The target is the small ribosomal subunit protein uS4B from Clostridium perfringens.

Target sequence: MAKMMGPRFKMCRRLGLNVVGHPKAMKRADRGTSRADKKLSDYGIQLLEKQRLRAYYGVMERQFTRYVDQAFNSKEQPGEALLMILESRLDNMVYRMGFASSIRQARQMVNHGHFLVNGKKVNIPSFRLNIGDEVVLREKSRKTEMFVNNFKDSIGSEVPYVSKEEDNFKGIFTRKPKREEIPITIQEQLIVEFYSK

Starting nanobody, numbered sequentially along the chain: QVQLQESGGGLVQAGGSLRLSCAASGSTSSIYIMGWYRQAPGKEREFVAGILSDGFTGYADSVKGRFTISRDNDTVYLQMNSLKPEDTAVYYCAAILLRRSAGGRSTSYWGQGTQVTVSS

A model of the two together, with the target as the first chain:
């Protein structure tokens, strides 16, 4: 930490003080009322909200942009269409159905081949479920106590667009979710604006 | 009204580090994002990094991995590592409030800026 340490030049002027001369000239912050200022602040808000939604579902920007394109081509409102696409991912639905305690855990379980979708093994976290699809924890995987306990402990707390058959270790994507039923606090309209330009 | 005071700018050699700080005062409870923008000579001001009221952080691609934004109450810090001559700019602290009215979007407040110069 040596030489620049002390940022003689960068001083924070010493002592954590604001620069002495600068504090004397300190003013109220400039309120950003110009069109350019609004564009800058809106961009920051929109970018951060988009990054939050991506982080929630664990989706990389390249794939996320493809989902946005699909949502804009939908007859539904783009924000709702985007959330429907994201909600329909196998890793997310494994989480919503209570097989996992997080989307991250759900993704690992899917990658390791623990699930059947309509009787066929699917190990692709981004696999898109259709309404009516059934997700089943494979019989071999029921030896793992954590997987069994997660599923059984979640009975009765599922989102309204999922139903579960406890004895069969089955979750069913029963219908299209309504926006208010999806338990996230994202303001998806900000993301639509980010990509609308 | 919000008051913003940046500090920590200066001259540093490429590869070096600086830490900017921005202290906010006044009506700070409604701030949704605190963040940093920068304006290099001859260029438009651009977003650098921001931190949401819940602590989530975001970065421009050009600084990701080298810069870290953090917050302690109403003070926001930008730790800038592995600095490059291209990082030379005036860095502006911004406080952004999100409005909910049908026609409203955001209200922003800006500091006066602090110069960062990275020499090769």
């Amino acid at each position: 930490m040596a030489k620049m340490m002390g940022p003689r030049f960068k001083m924070c002027r010493r002592l954590g003080l604001n620069v002495v001369g600068h504090p004397k000239a300190m003013k109220r912050a400039d309120r950003g009322t110009s069109r350019a200022d609004k564009k800058l602040s809106d961009y920051g808000i929109q970018l951060l909200e988009k990054q939050r939604l991506r982080a929630y579902y664990g989706v990389m920007e390249r794939q996320f942009t493809r989902y946005v394109d699909q949502a804009f081509n939908s007859k539904e409102q783009p924000g709702e269409a985007l959330l429907m696409i994201l909600e329909s991912r196998l890793d997310n639905m494994v989480y919503r159905m209570g097989f996992a305690s997080s989307i991250r855990q759900a993704r690992q379980m899917v990658n390791h081949g623990h699930f059947l979708v309509n009787g066929k093994k699917v190990n692709i976290p981004s696999f898109r479920l259709n309404i009516g699809d059934e997700v089943v924890l494979r019989e071999k995987s029921r030896k793992t106590e954590m997987f069994v306990n997660n599923f059984k402990d979640s009975i009765g707390s599922e989102v309204p667009y999922v139903s579960k058959e406890e004895d069969n270790f089955k979750g069913i994507f029963t219908r299209k979710p309504k926006r208010e039923e999806i338990p996230i606090t994202i303001q998806e309209q900000l993301i639509v604006e980010f990509y609308s330009k | 009204q919000v008051q913003l005071q940046e500090s920590g700018g200066g001259l540093v050699q490429a590869g070096g580090s600086l830490r900017l700080s921005c202290a906010a005062s006044g009506s700070t409870s409604s701030i949704y994002i605190m963040g940093w923008y920068r304006q290099a000579p001859g260029k438009e001001r651009e977003f650098v990094a921001g931190i949401l009221s819940d602590g989530f952080t975001g970065y421009a691609d050009s600084v990701k991995g080298r810069f870290t934004i953090s917050r302690d109450n109403d003070t926001v810090y930008l730790q800038m590592n592995s600095l490059k001559p291209e990082d030379t700019a005036v860095y502006y602290c911004a406080a952004i409030l999100l409005r909910r009215s049908a026609g409203g979007r955001s209200t922003s407040y800006w500091g006066q800026g602090t110069q960062v110069t990275v020499s090769s």

All structures and binding effects described here are computed predictions, and none is an experimental finding.

After S108W in the nanobody's CDR3, predicted binding is greatly reduced. The binder's Ser108 forms a backbone-to-backbone hydrogen bond with Gly32, in a target loop. With tryptophan there, the model cannot place the nanobody reliably, so no new contacts can be described. The large indole may be hard to fit where the two backbones meet. The starting design remains the template, the best design so far, on which the next variant is built.

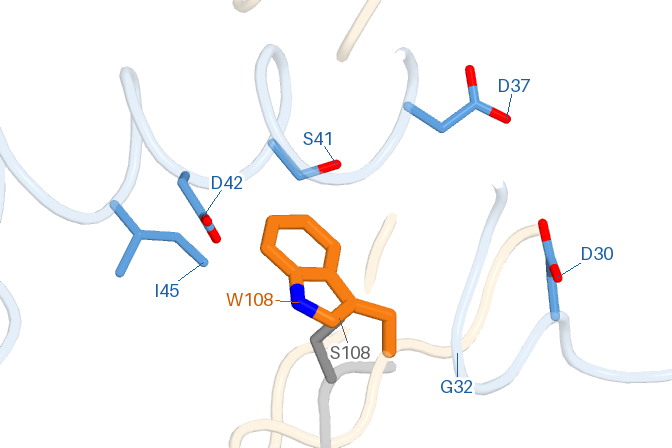
S108W near target Gly32, Ser41 and Asp42, with the old side chain in gray, the new one in orange and target residues in blue. In every panel, a dashed line is a polar contact in that particular model; some don't hold up in repeat predictions, and the text doesn't count them.

G104L, also in CDR3, is predicted to bind more tightly than the template. Gly104 has no consistent contact, whereas leucine lies against the target's helical Gln189 and Leu190, plausibly burying nonpolar surface that glycine cannot reach. The nanobody also repositions. Its Phe47, Tyr59 and Arg100 gain contacts with target Leu48, Gln51 and Gln187, respectively, while its Gln5 and Thr107 lose theirs, so the benefit may not be wholly local. This variant becomes the template.

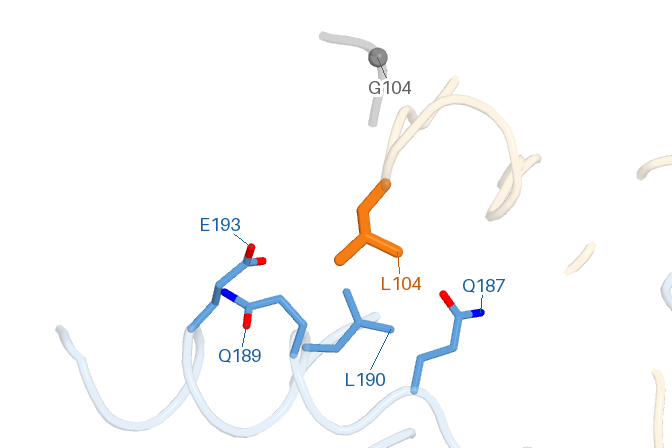
G104L near target Gln187, Gln189 and Leu190, with the old binder overlaid on the new pose.

Relative to the template, I33M in CDR1 makes the modelled interaction stronger. Ile33 rests on target Ile45 and Leu48; methionine keeps both and adds Gly44. A glycine leaves a hollow on a helix face, which a long, flexible side chain probably fills better than a branched one. Elsewhere, the binder's Tyr32, Asp54 and Thr107 gain packing, while its Tyr59, Arg100 and Ser106 each give up a contact. The template now carries G104L+I33M.

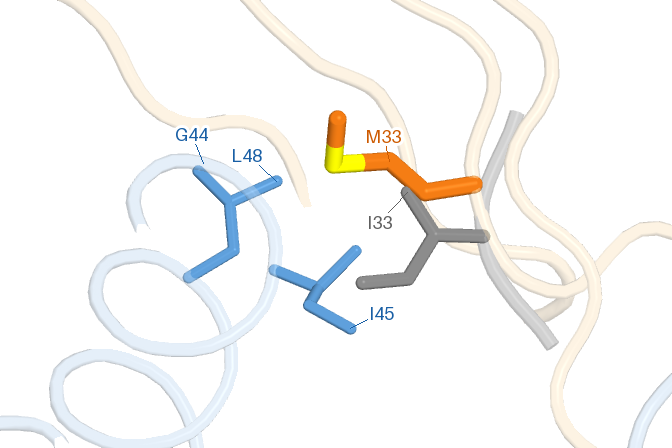
I33M beside target Gly44, Ile45 and Leu48.

With S106T in CDR3, predicted affinity is essentially unaltered. Serine and threonine both offer a hydroxyl, and both hydrogen-bond to target Asp42. The pose adjusts and a few other contacts change, but the extra methyl brings no evident benefit, and serine stays.

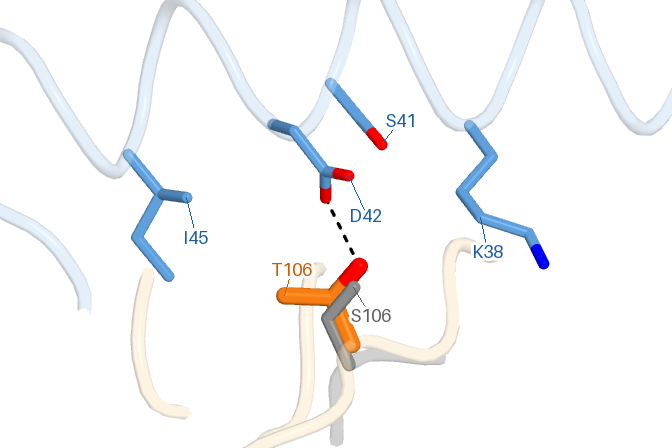
S106T near target Ser41 and Asp42, with the old binder superimposed on the new pose.

After L52N in CDR2, predicted binding falls sharply. Leu52 lies against target Leu48 and Arg52, while the shorter, polar asparagine touches only Leu48. As the nanobody shifts, its Tyr32 loses packing with target Glu49 and a hydrogen bond to Arg52, and its Phe47 leaves Leu48. Leucine seems to anchor this region, where an amide would shed water with little in return. The edit is dropped.

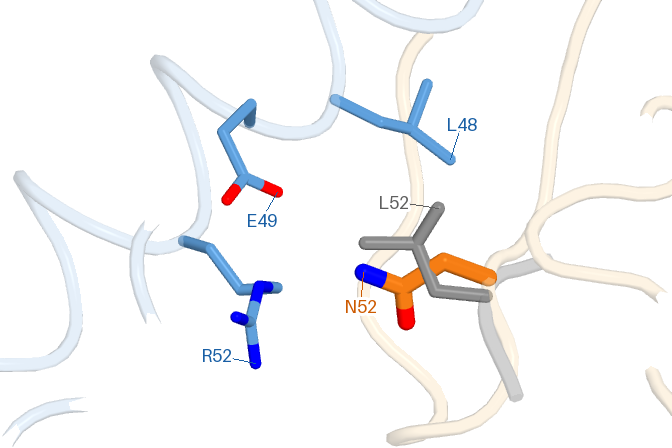
L52N beside target Leu48, Glu49 and Arg52.

T107F in CDR3 is predicted to bind about as well as the template. Thr107 touches target Arg31, but phenylalanine finds no lasting partner. In the altered pose, the binder's Ser108 and Trp110 lose their backbone hydrogen bonds to the target loop and its Tyr109 leaves Arg31, while its framework Arg45 gains a salt bridge to target Asp37. These changes may offset one another. Threonine is retained.

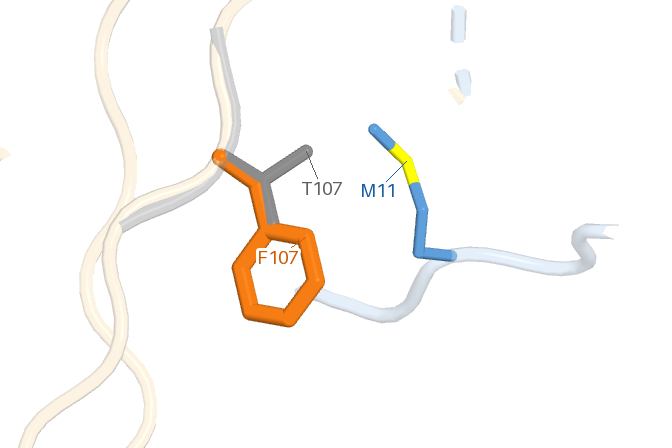
T107F and target Met11, with the old binder overlaid on the new pose.

Compared with the template, S108R weakens the modelled interaction. Arginine keeps serine's backbone bond to target Gly32, packs against Gly32, Lys38 and Ser41, hydrogen-bonds to Ser41 and forms a salt bridge with Asp42. These added contacts do not explain the loss. The pose moves, however, and as with tryptophan, accommodating a large side chain may be costly here. Serine stays.

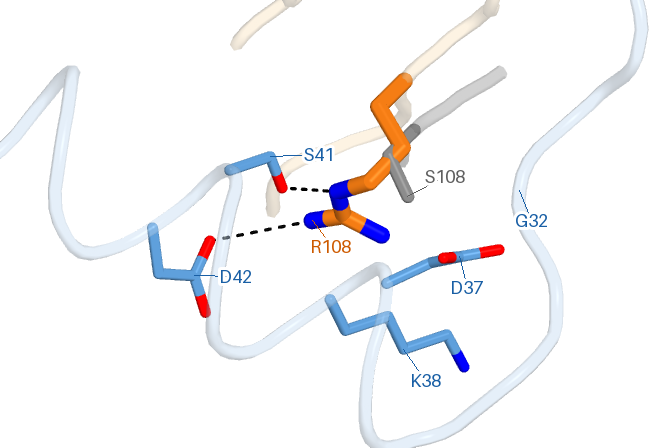
S108R among target Gly32, Lys38, Ser41 and Asp42.

The expected affinity with S53G in CDR2 is much the same. Ser53 has no regular target partner, and glycine only grazes the target's Pro7, Arg8 and Phe9. Removing the side chain apparently sacrifices little, but the template keeps its serine.

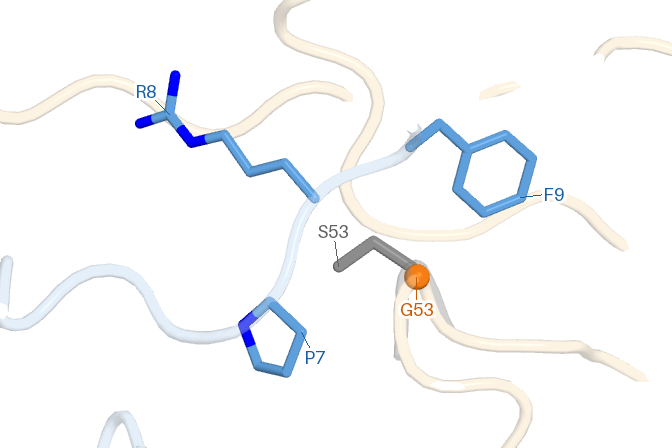
S53G near target Pro7, Arg8 and Phe9, with the old binder placed on the new pose.

After F56L, also in CDR2, predicted binding is reduced. The phenyl ring spans Gln51, Arg52 and Ala55 along the target helix, whereas leucine misses Ala55. The pose shifts, and the binder's Asp54 no longer packs against target Arg52. Since both side chains are hydrophobic, the ring's reach and flat face probably account for the difference. Phenylalanine is kept.

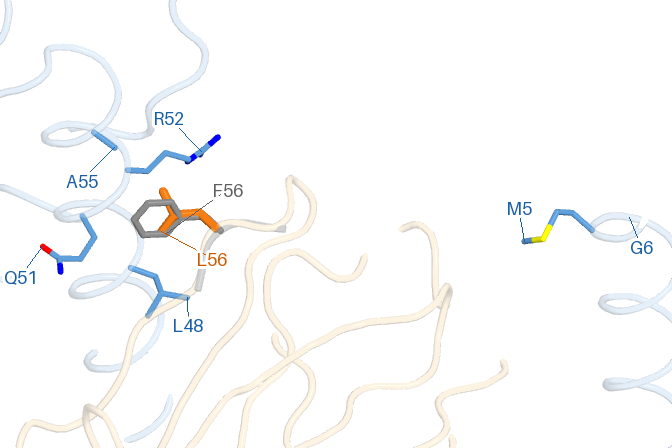
F56L beside target Gln51, Arg52 and Ala55.

T28V in CDR1 is predicted to be practically indistinguishable from the template. Neither residue keeps contact with the target, so although the pose moves, trading a hydroxyl for a methyl has little to act on. The edit is not adopted.

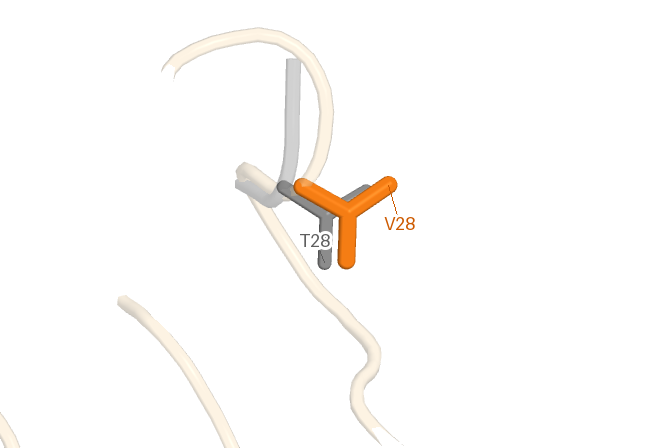
T28V with the old binder overlaid on the new pose and no target residue close enough to be drawn.

Relative to the template, Y109F in CDR3 makes the modelled interaction neither stronger nor weaker. Tyrosine leans on target Arg31, and after a shift in pose phenylalanine leans on Ala29 of the same loop. Either ring finds a surface, suggesting that the hydroxyl is dispensable. Tyrosine remains.

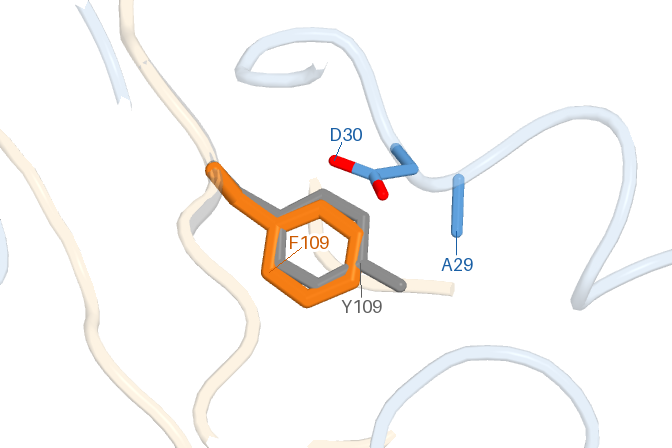
Y109F near target Ala29 and Asp30, with the old binder superimposed on the new pose.

With R100K in CDR3, computed affinity is about the same. Arginine hydrogen-bonds to target Gln187, which lysine merely brushes, and in the shifted pose the binder's Trp110 loses its backbone bond to target Asp30. Neither bond appears decisive, perhaps because water can satisfy polar groups that become exposed. The template keeps arginine.

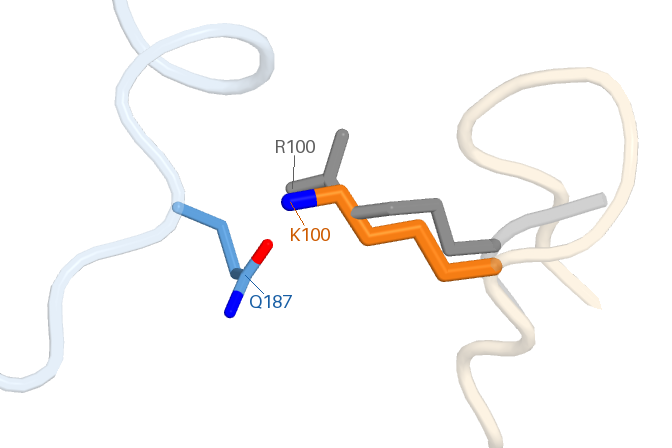
R100K beside target Gln187, with the old binder overlaid on the new pose.

After Y32L in CDR1, predicted binding is greatly reduced. In the template, Tyr32 hydrogen-bonds to target Glu49 and Arg52 and packs against Glu49 and Gln187. The leucine variant yields no dependable model of the complex. Leucine lacks both the ring and the hydroxyl, so the loss cannot be assigned to either alone, but a purely aliphatic side chain seems a poor match for these charged neighbors. Tyrosine stays.

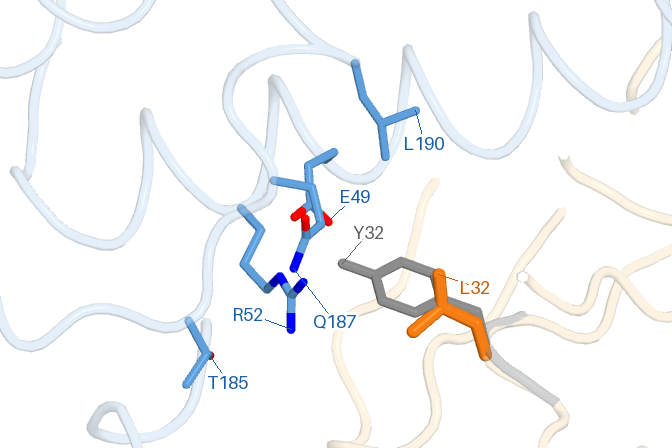
Y32L near target Glu49, Arg52 and Gln187, with the variant laid onto the template's pose.

I96M in CDR3 is expected to bind about as tightly as the template. Isoleucine touches target Ser41 and Ile45, while methionine, in a shifted pose, keeps only Ser41. Unlike at binder position 33, this swap reaches no new target residue, which may be why it brings no gain. It is not carried forward.

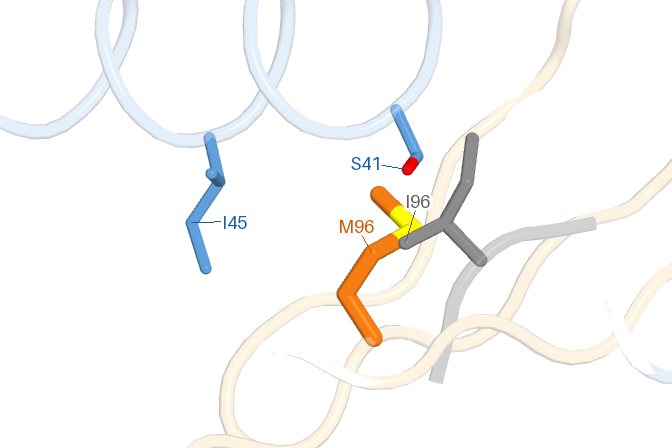
I96M beside target Ser41 and Ile45.

Compared with the template, S29D in CDR1 leaves the modelled interaction about as strong. Ser29 makes no persistent contact, and after the pose adjusts, aspartate only skims target Lys10, Met11 and Cys12. No salt bridge to the lysine appears, so the new charge probably faces mostly solvent. Serine is retained.

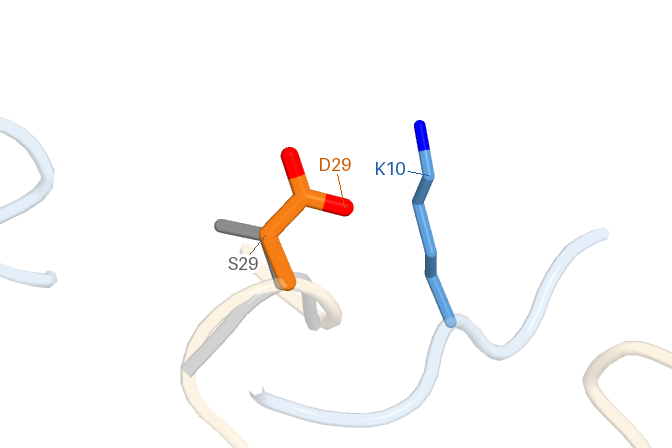
S29D near target Lys10, with the old binder placed on the new pose.

With S108Y in CDR3, predicted affinity is compromised. Tyrosine packs against and hydrogen-bonds to target Ser41 and Asp42, but serine's backbone bond to Gly32 is gone. The nanobody's framework also resettles: Tyr37 and Arg45 stop packing against target Leu40 and Phe47 leaves target Tyr43, while the binder's Glu44 picks up Leu40 and its Tyr37 bonds to the Ser41 backbone. All three larger replacements for Ser108 fare worse, which suggests that bulk there disturbs the overall fit. The template is unchanged.

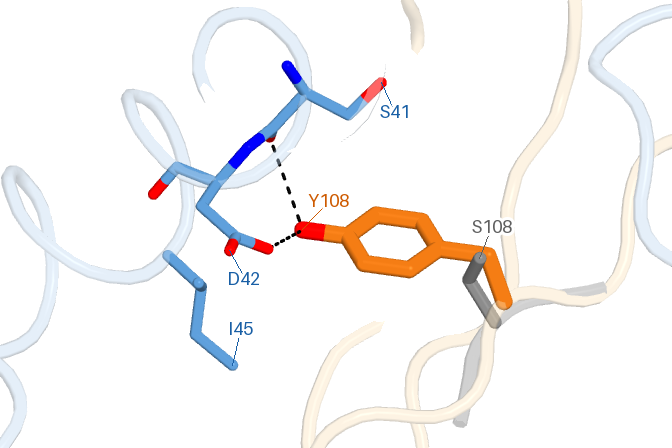
S108Y near target Ser41, Asp42 and Ile45, with the old binder overlaid on the new pose.

The best design overall is G104L+I33M, which has a confidently modelled interface and is predicted to bind far better than the starting nanobody.

Final sequence: QVQLQESGGGLVQAGGSLRLSCAASGSTSSIYMMGWYRQAPGKEREFVAGILSDGFTGYADSVKGRFTISRDNDTVYLQMNSLKPEDTAVYYCAAILLRRSAGLRSTSYWGQGTQVTVSS

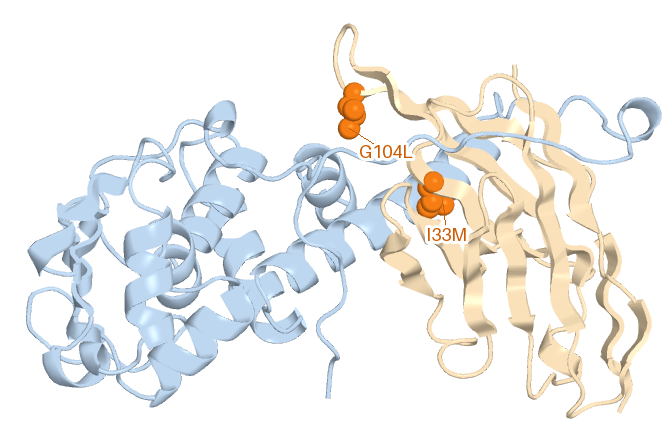
The final complex, with the target in pale blue, the binder in pale orange and the side chains that differ from the start as orange spheres.

The predictions favor a binder that closely covers the target helix from Leu40 to Ala55. They prefer methionine at binder position 33, over target Gly44, Ile45 and Leu48; leucine at 52, against Leu48 and Arg52; and an aromatic ring at 56, reaching Ala55. Position 32 favors tyrosine, which combines packing with hydrogen bonds to target Glu49 and Arg52, and leucine at 104 extends the interface to target Leu190. The binder's Tyr37, Arg45, Phe47 and Trp110 also cover the helix, and its Asp54 pairs with target Arg52, though none of these is tested by an edit.

Binder positions 28, 29, 53, 96, 100, 106, 107 and 109 tolerate the substitutions tried, without predicted gain. The predictions argue against a polar replacement for the binder's Leu52, against trading its Tyr32 or Phe56 for leucine, and against a large side chain at 108, where the small serine is preferred even over residues that make more contacts.